# A minibinder for a CAP-Gly domain-containing protein

The target was a CAP-Gly domain-containing protein from Clupeocephala.

Target sequence: MDLQIGHRVRVLLPTGRISTGTLRYLGQPHGSSDFYLGVELELAENVKEVGTYQGQCYFDCKPGHGAFVAFSKLLLAWE

Starting binder sequence: SEEREEARRLAREAYRAADAKASPEFIRDLAAVVMLLRRHARLGLPLDPETYEALRRRYGPPFEAAYDRVMRQ

Modelled complex:
């Protein structure tokens, strides 16, 4: 299975919630040694992120739909 | 996939062992968690304590049973 921008993903959020979204960013944001996923979540779950990580924007998304999760928190991915 | 189907079986067993009621959604969610735990085990990476507690708070005894099955084997 290949992980590509635009794929749908299920991820474990820091709150323990499992959410579905669309992959918008994959990489190591500035200041991180870990691989991260930038995800535009399907539901507005009152997540305050908007495609930024530590003050730097890596992707655009609907307000309140952005999340950054470590790659280790990826549960499933599909086209 | 075979891995995904095995995770669903393990999730059902975890709910059964915890004597807990499960909806199909709860089973699907815990199966996804099982797959994450198996990846951690394959890589020799422990689950960080904060994530463990978040999952325990959200899923309760079924999660603990799944964790023990996957990470303590």
């Amino acid at each position: 299975m290949d992980l590509q921008i635009g794929h749908r993903v299920r991820v474990l959020l820091p709150t323990g919630r499992i959410s579905t979204g669309t992959l918008r960013y994959l990489g190591q944001p500035h200041g991180s040694s870990d691989f991260y996923l930038g995800v535009e979540l399907e539901l507005a779950e009152n997540v305050k992120e908007v495609g930024t990580y530590q003050g730097q924007c890596y992707f655009d998304c609907k307000p309140g739909h952005g999340a950054f999760v470590a790659f280790s928190k990826l549960l499933l991915a599909w086209e | 996939s075979e891995e995904r189907e095995e995770a669903r079986r393990l999730a059902r067993e975890a709910y059964r062992a915890a004597d807990a009621k499960a909806s199909p959604e709860f089973i699907r969610d815990l199966a996804a968690v099982v797959m994450l735990l198996r990846r951690h085990a394959r890589l020799g990476l422990p689950l960080d304590p904060e994530t463990y507690e978040a999952l325990r708070r959200r899923y309760g005894p079924p999660f603990e049973a799944a964790y023990d099955r996957v990470m303590r084997q």

Every structure and every effect on binding described here was computed, so each is a plausible estimate rather than a measurement.

## Arginines on helices 2 and 3

The R58F mutant of the binder was predicted to lose affinity. In the starting design, R58 on helix 3 lay against target G16 and R17, which put its positive charge near another. Phenylalanine removed that apparent repulsion, yet the mutant could not be placed reliably on the target. A flexible, polar side chain may have suited this spot better than a rigid ring. The starting design remained the parent sequence, the best design so far and the one on which new edits were made.

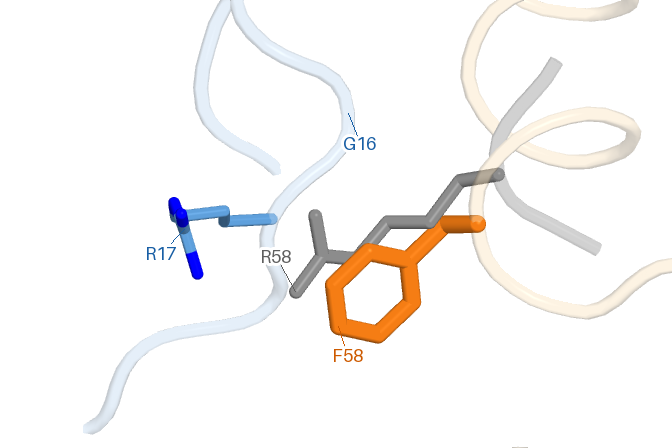
The R58F edit beside target G16 and R17, with the old side chain in gray, the new one in orange and target residues in blue. In every panel, a dashed line is a polar contact in that particular model; the text follows the consensus of the predictions, so the two can differ.

Mutant R39I, modelled against the target, showed a loss in affinity. Binder R39 had reached from helix 2 to hydrogen-bond with the backbone of the target loop at S72 and L74. Isoleucine is shorter and its side chain cannot donate a hydrogen bond, which may explain why no dependable complex emerged. The edit was dropped.

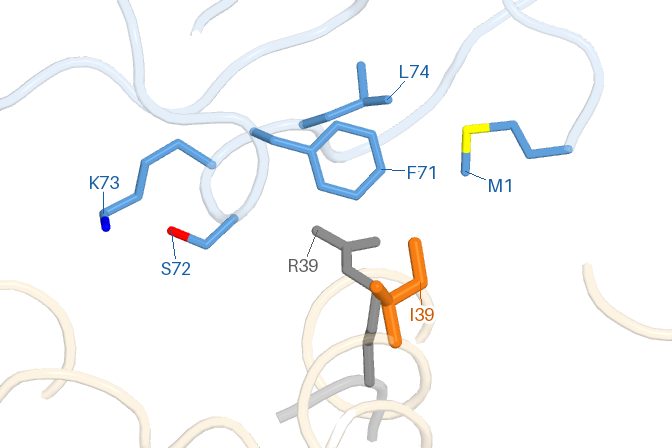
The R39I edit with target M1 and the stretch from F71 to L74.

## The helical face opposite the target's strands

Predicted affinity after A32V and Y59L stood below that of the parent sequence. Binder A32 on helix 2 had rested on target L75, while Y59 on helix 3 had only grazed target G16 and I18. The mutant's position on the target was uncertain, and because the edits came together, neither could be blamed alone. Both were discarded.

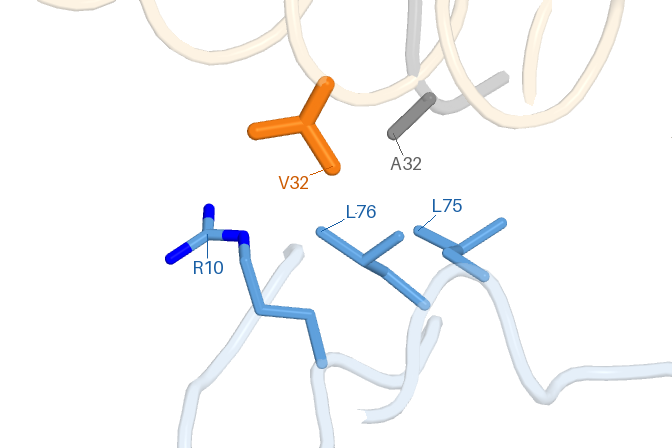
The A32V edit near target R10, L75 and L76.

Carrying V33L, the binder was expected to attach to the target much more firmly. Valine at this helix 2 position had scarcely reached target I18, whereas leucine packed against both L12 and I18 on the target's strands. Its extra length probably filled a gap between nonpolar surfaces and shielded them from water. Elsewhere, binder L55 gained contact with target G16, and binder A32 eased away from target L75. This mutant became the parent sequence.

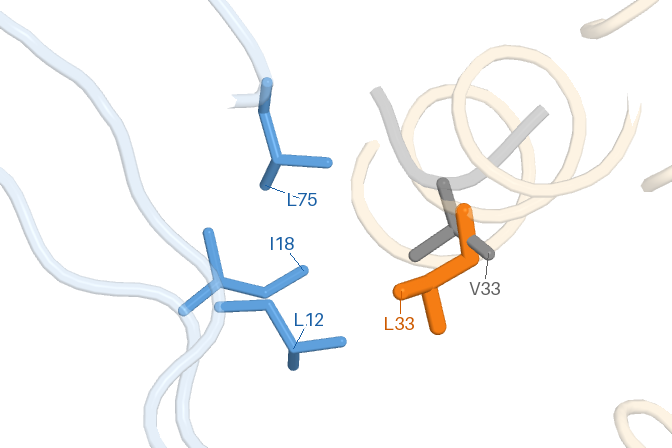
The V33L edit among target L12, I18 and L75.

According to the prediction, A32L and R58E together made the binder worse at holding the target. Binder L32 packed against target R10 and L75, which alanine had only brushed, and binder E58 replaced the pairing of like charges with a salt bridge to target R17. Binder Y59 also settled against target I18, while A54 lost its contact with target T15. These mostly attractive changes did not explain the loss, and the pair was not kept.

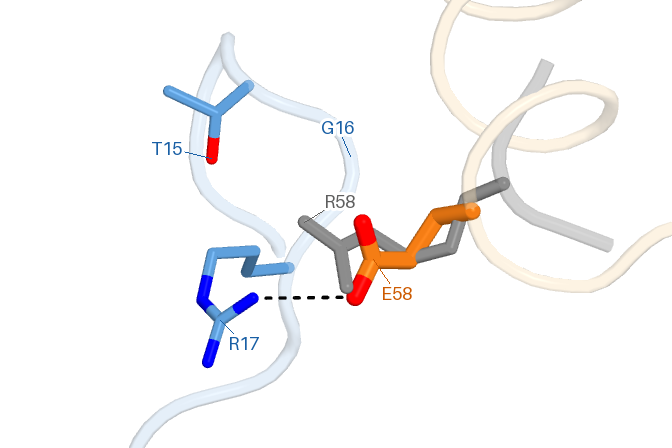
The R58E edit facing target T15, G16 and R17.

Versus the parent sequence, the mutant with H40Q and L55H was predicted to be a far weaker binder. Binder H40 on helix 2 had lain against target S72, and L55 on helix 3 against target L12 and G16. No trustworthy bound arrangement was found for the mutant. A polar histidine facing the target's nonpolar L12 was a plausible cause, although its effect could not be separated from that of H40Q. The parent sequence was unchanged.

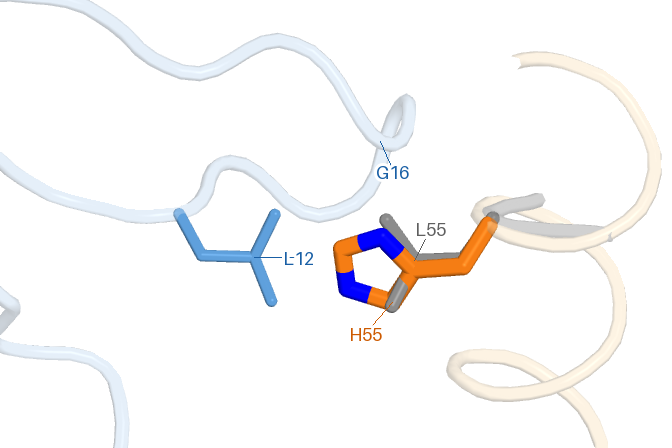
The L55H edit, overlaid on the parent sequence's pose, beside target L12 and G16.

The mutant combining A32L and L36W gained predicted affinity. On helix 2, L32 packed against target R10 and L76, where alanine had offered only glancing contact with target R10 and L75. Binder W36 kept the old leucine's contacts with target L12 and L75, gave up that with K73, and added a hydrogen bond to the backbone of S72. Elsewhere, binder L33 lost its packing with target L12, binder R39 its hydrogen bond to target S72, and binder A54 its contact with target T15.

The larger side chains may have buried more of the target's surface, but this mutant alone could not show which one mattered. Both edits joined V33L in the parent sequence.

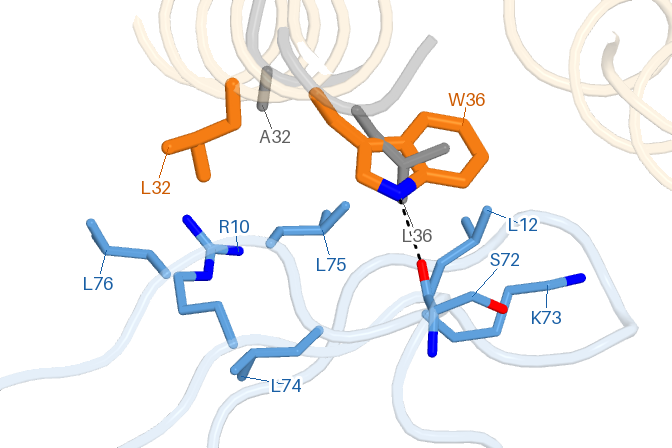
The L36W and A32L edits with target R10, L12 and S72 through L76.

Mutant R4M with L33E, assessed against the target, showed a large loss in computed affinity. Binder R4 on helix 1 had only skimmed target L76, while L33 had packed against target I18. The mutant had no well-defined position on the target. Glutamate at 33 was the likelier cause, because burying a charge against nonpolar side chains is costly, but neither edit was tested alone. Neither was carried forward.

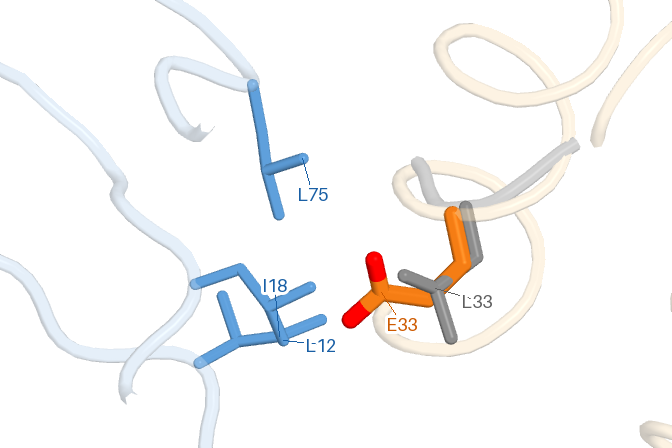
The L33E edit, superimposed on the parent sequence's pose, with target L12, I18 and L75.

## Side chains facing target L12 and R17

Computed affinity after R58E alone fell below that of the parent sequence. Glutamate kept arginine's packing against target G16 and R17, but this time formed no salt bridge. Binder W36 gained contact with target K73, and binder Y59 with target I18, so the contacts offered no clear reason for the loss. The edit was rejected, and its cost here suggested that it had also harmed the earlier mutant that paired it with A32L.

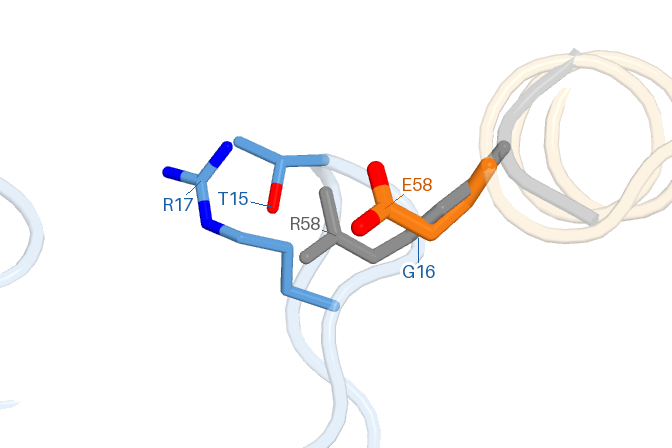
The R58E edit alongside target T15, G16 and R17.

Carrying W36L, the binder was expected to attach to the target about as firmly as before. The restored leucine lost the hydrogen bond to target S72 but packed against target L12, K73 and L75. Binder L33 regained contact with target L12, and binder H40 met target S72, perhaps offsetting that loss.

This reversion separated the edits that had entered together. Because A32L did about as well without tryptophan, it probably supplied most of their shared gain. With no advantage in reverting, the parent sequence retained W36.

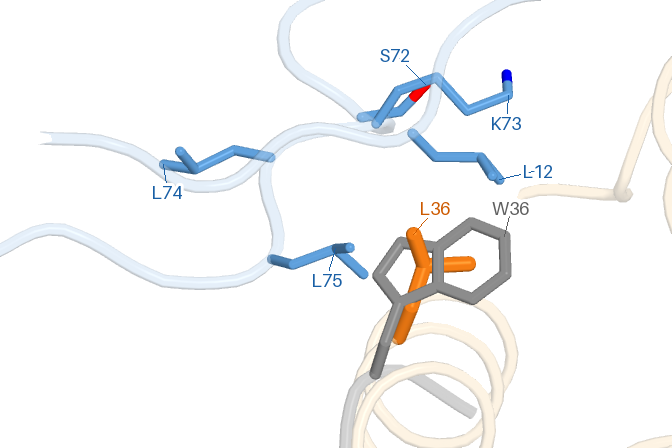
The W36L edit next to target L12 and S72 through L75.

Versus the parent sequence, the L55F mutant was modelled as much the weaker binder. Leucine had fitted against target L12 and G16, but with phenylalanine no convincing complex was obtained. Both side chains are nonpolar, so the difficulty was probably one of shape, with a broad, flat ring failing to fit where a branched chain had. L55 was kept.

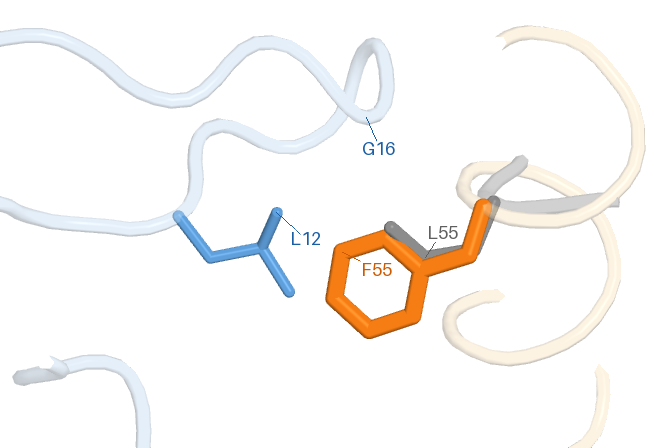
The L55F edit, placed on the parent sequence's pose, near target L12 and G16.

According to the prediction, R58Y made the binder far worse at holding the target. Tyrosine still lay against target G16 and R17, and it exchanged the nearby like charge for a hydrogen bond to R17. Nothing in these contacts accounted for the result. Arginine, which stayed, had now outperformed phenylalanine, glutamate and tyrosine, so its apparent charge conflict was a poor guide to this position.

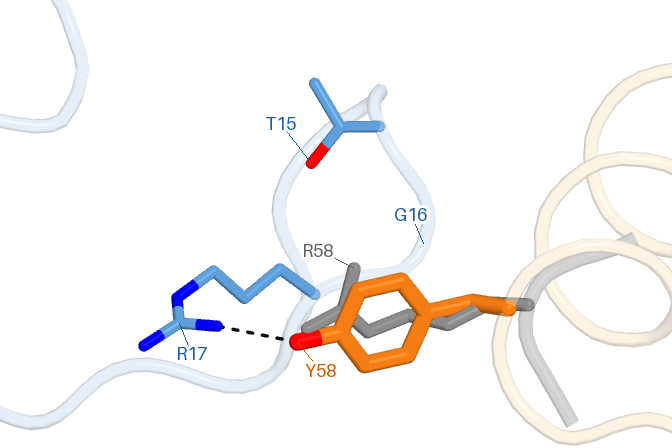
The R58Y edit opposite target T15, G16 and R17.

The W36S mutant of the binder was predicted to lose a great deal of affinity. Tryptophan had covered target L12 and L75 and hydrogen-bonded to the backbone of target S72, whereas serine left the binding mode unresolved. Since leucine had served about equally well without that hydrogen bond, what serine lacked was most likely nonpolar bulk. The edit was set aside.

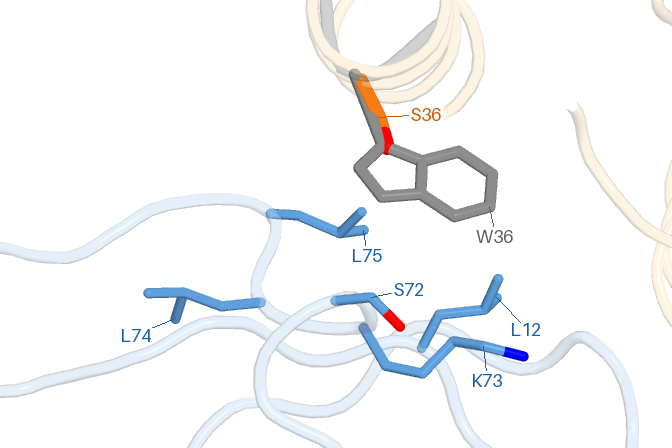
The W36S edit, overlaid on the parent sequence's pose, with target L12 and S72 through L75.

Mutant L55A, modelled against the target, showed a large loss in affinity. Alanine no longer reached target L12 and made only faint contact with target G16, probably leaving a gap where leucine had packed. Together with the phenylalanine result, this suggested that position 55 needed a closely matched size and shape. The parent sequence again kept leucine.

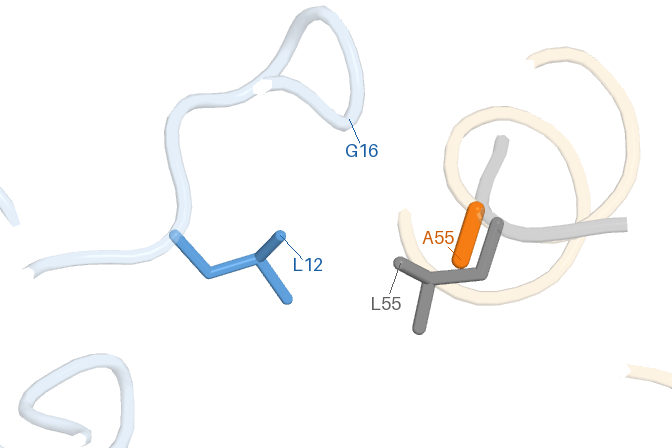
The L55A edit beside target L12 and G16.

## The region around target G16 and I18

Predicted affinity after Y59Q stood above that of the parent sequence. Tyrosine on helix 3 had made only marginal contact with target G16 and I18, while glutamine formed a hydrogen bond to the backbone of G16. Glycine has no side chain to screen its backbone, and a slender, flexible amide was probably well suited to approaching it. Binder W36 also gained packing against target K73. Y59Q entered the parent sequence.

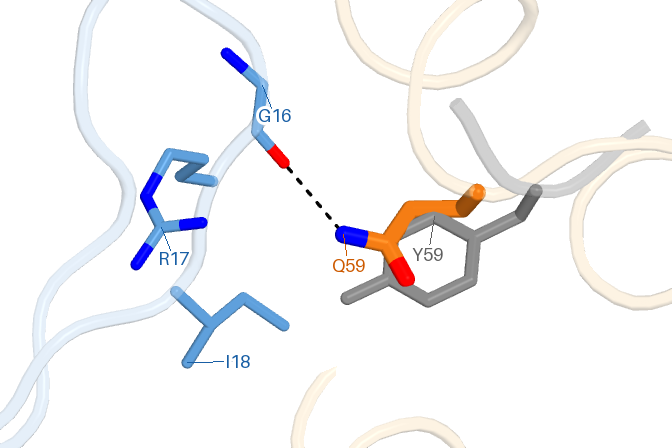
The Y59Q edit with target G16, R17 and I18.

Carrying D29E and A54L, the binder was expected to attach to the target much less firmly. On helix 2, E29 preserved aspartate's salt bridge with target R10 but lost its packing against target I18. On helix 3, L54 pressed against target T15 and G16, where alanine had lightly touched P14, T15 and G16. Binder R39 gained a hydrogen bond to the backbone of target L75, but Q59 lost its bond to target G16 and W36 its contact with target K73.

The longer side chains may have nudged the binder out of position, although the effect could not be assigned to either one. Both edits were discarded.

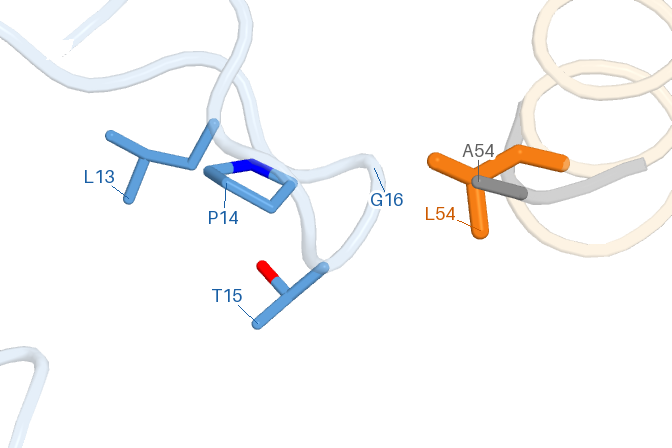
The A54L edit near target L13, P14, T15 and G16.

## The complete interface

The best design carried A32L, V33L, L36W and Y59Q. It was predicted to bind far better than the starting design, and its interface was modelled with confidence.

Final binder sequence: SEEREEARRLAREAYRAADAKASPEFIRDLALLVMWLRRHARLGLPLDPETYEALRRRQGPPFEAAYDRVMRQ

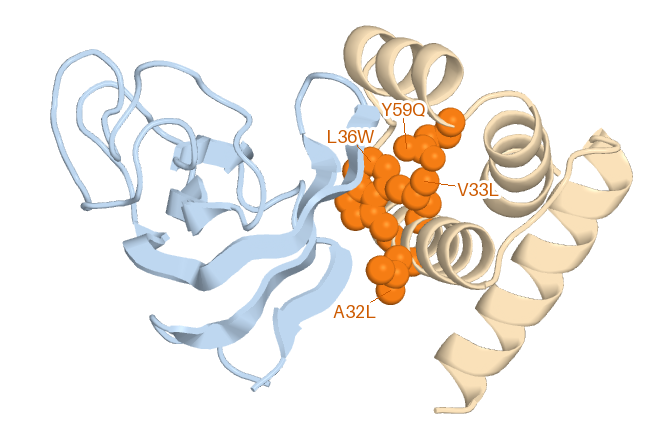
The whole final complex, with the target in pale blue, the binder in pale orange and the side chains that differ from the start as orange spheres.

The predictions favored a nonpolar center, formed by binder positions 32, 33, 36 and 55, over target L12, I18, L75 and L76. Leucine was preferred to alanine at 32 and to valine at 33. Position 36 accepted either leucine or tryptophan, while at 55 leucine did far better than both a smaller and a larger replacement.

Around that center, the favored design used polar side chains. Binder D29 paired with target R10, Q59 hydrogen-bonded to the backbone of target G16, R58 lay along target G16 and R17, and T51 rested on target K73. Arginine was also preferred to isoleucine at 39 in the starting design, although its hydrogen bonds were absent from the final model.

The predictions argued against shrinking position 36 or 55, placing an aromatic ring at 55 or 58, and reversing the charge at 58. Less certainly, because the evidence came from paired edits, they disfavored charged or polar residues at 33 and 55, and lengthening 29 and 54 together. Overall, they favored closely fitted nonpolar side chains over the target's strands, bordered by polar groups able to reach its backbone and its R10.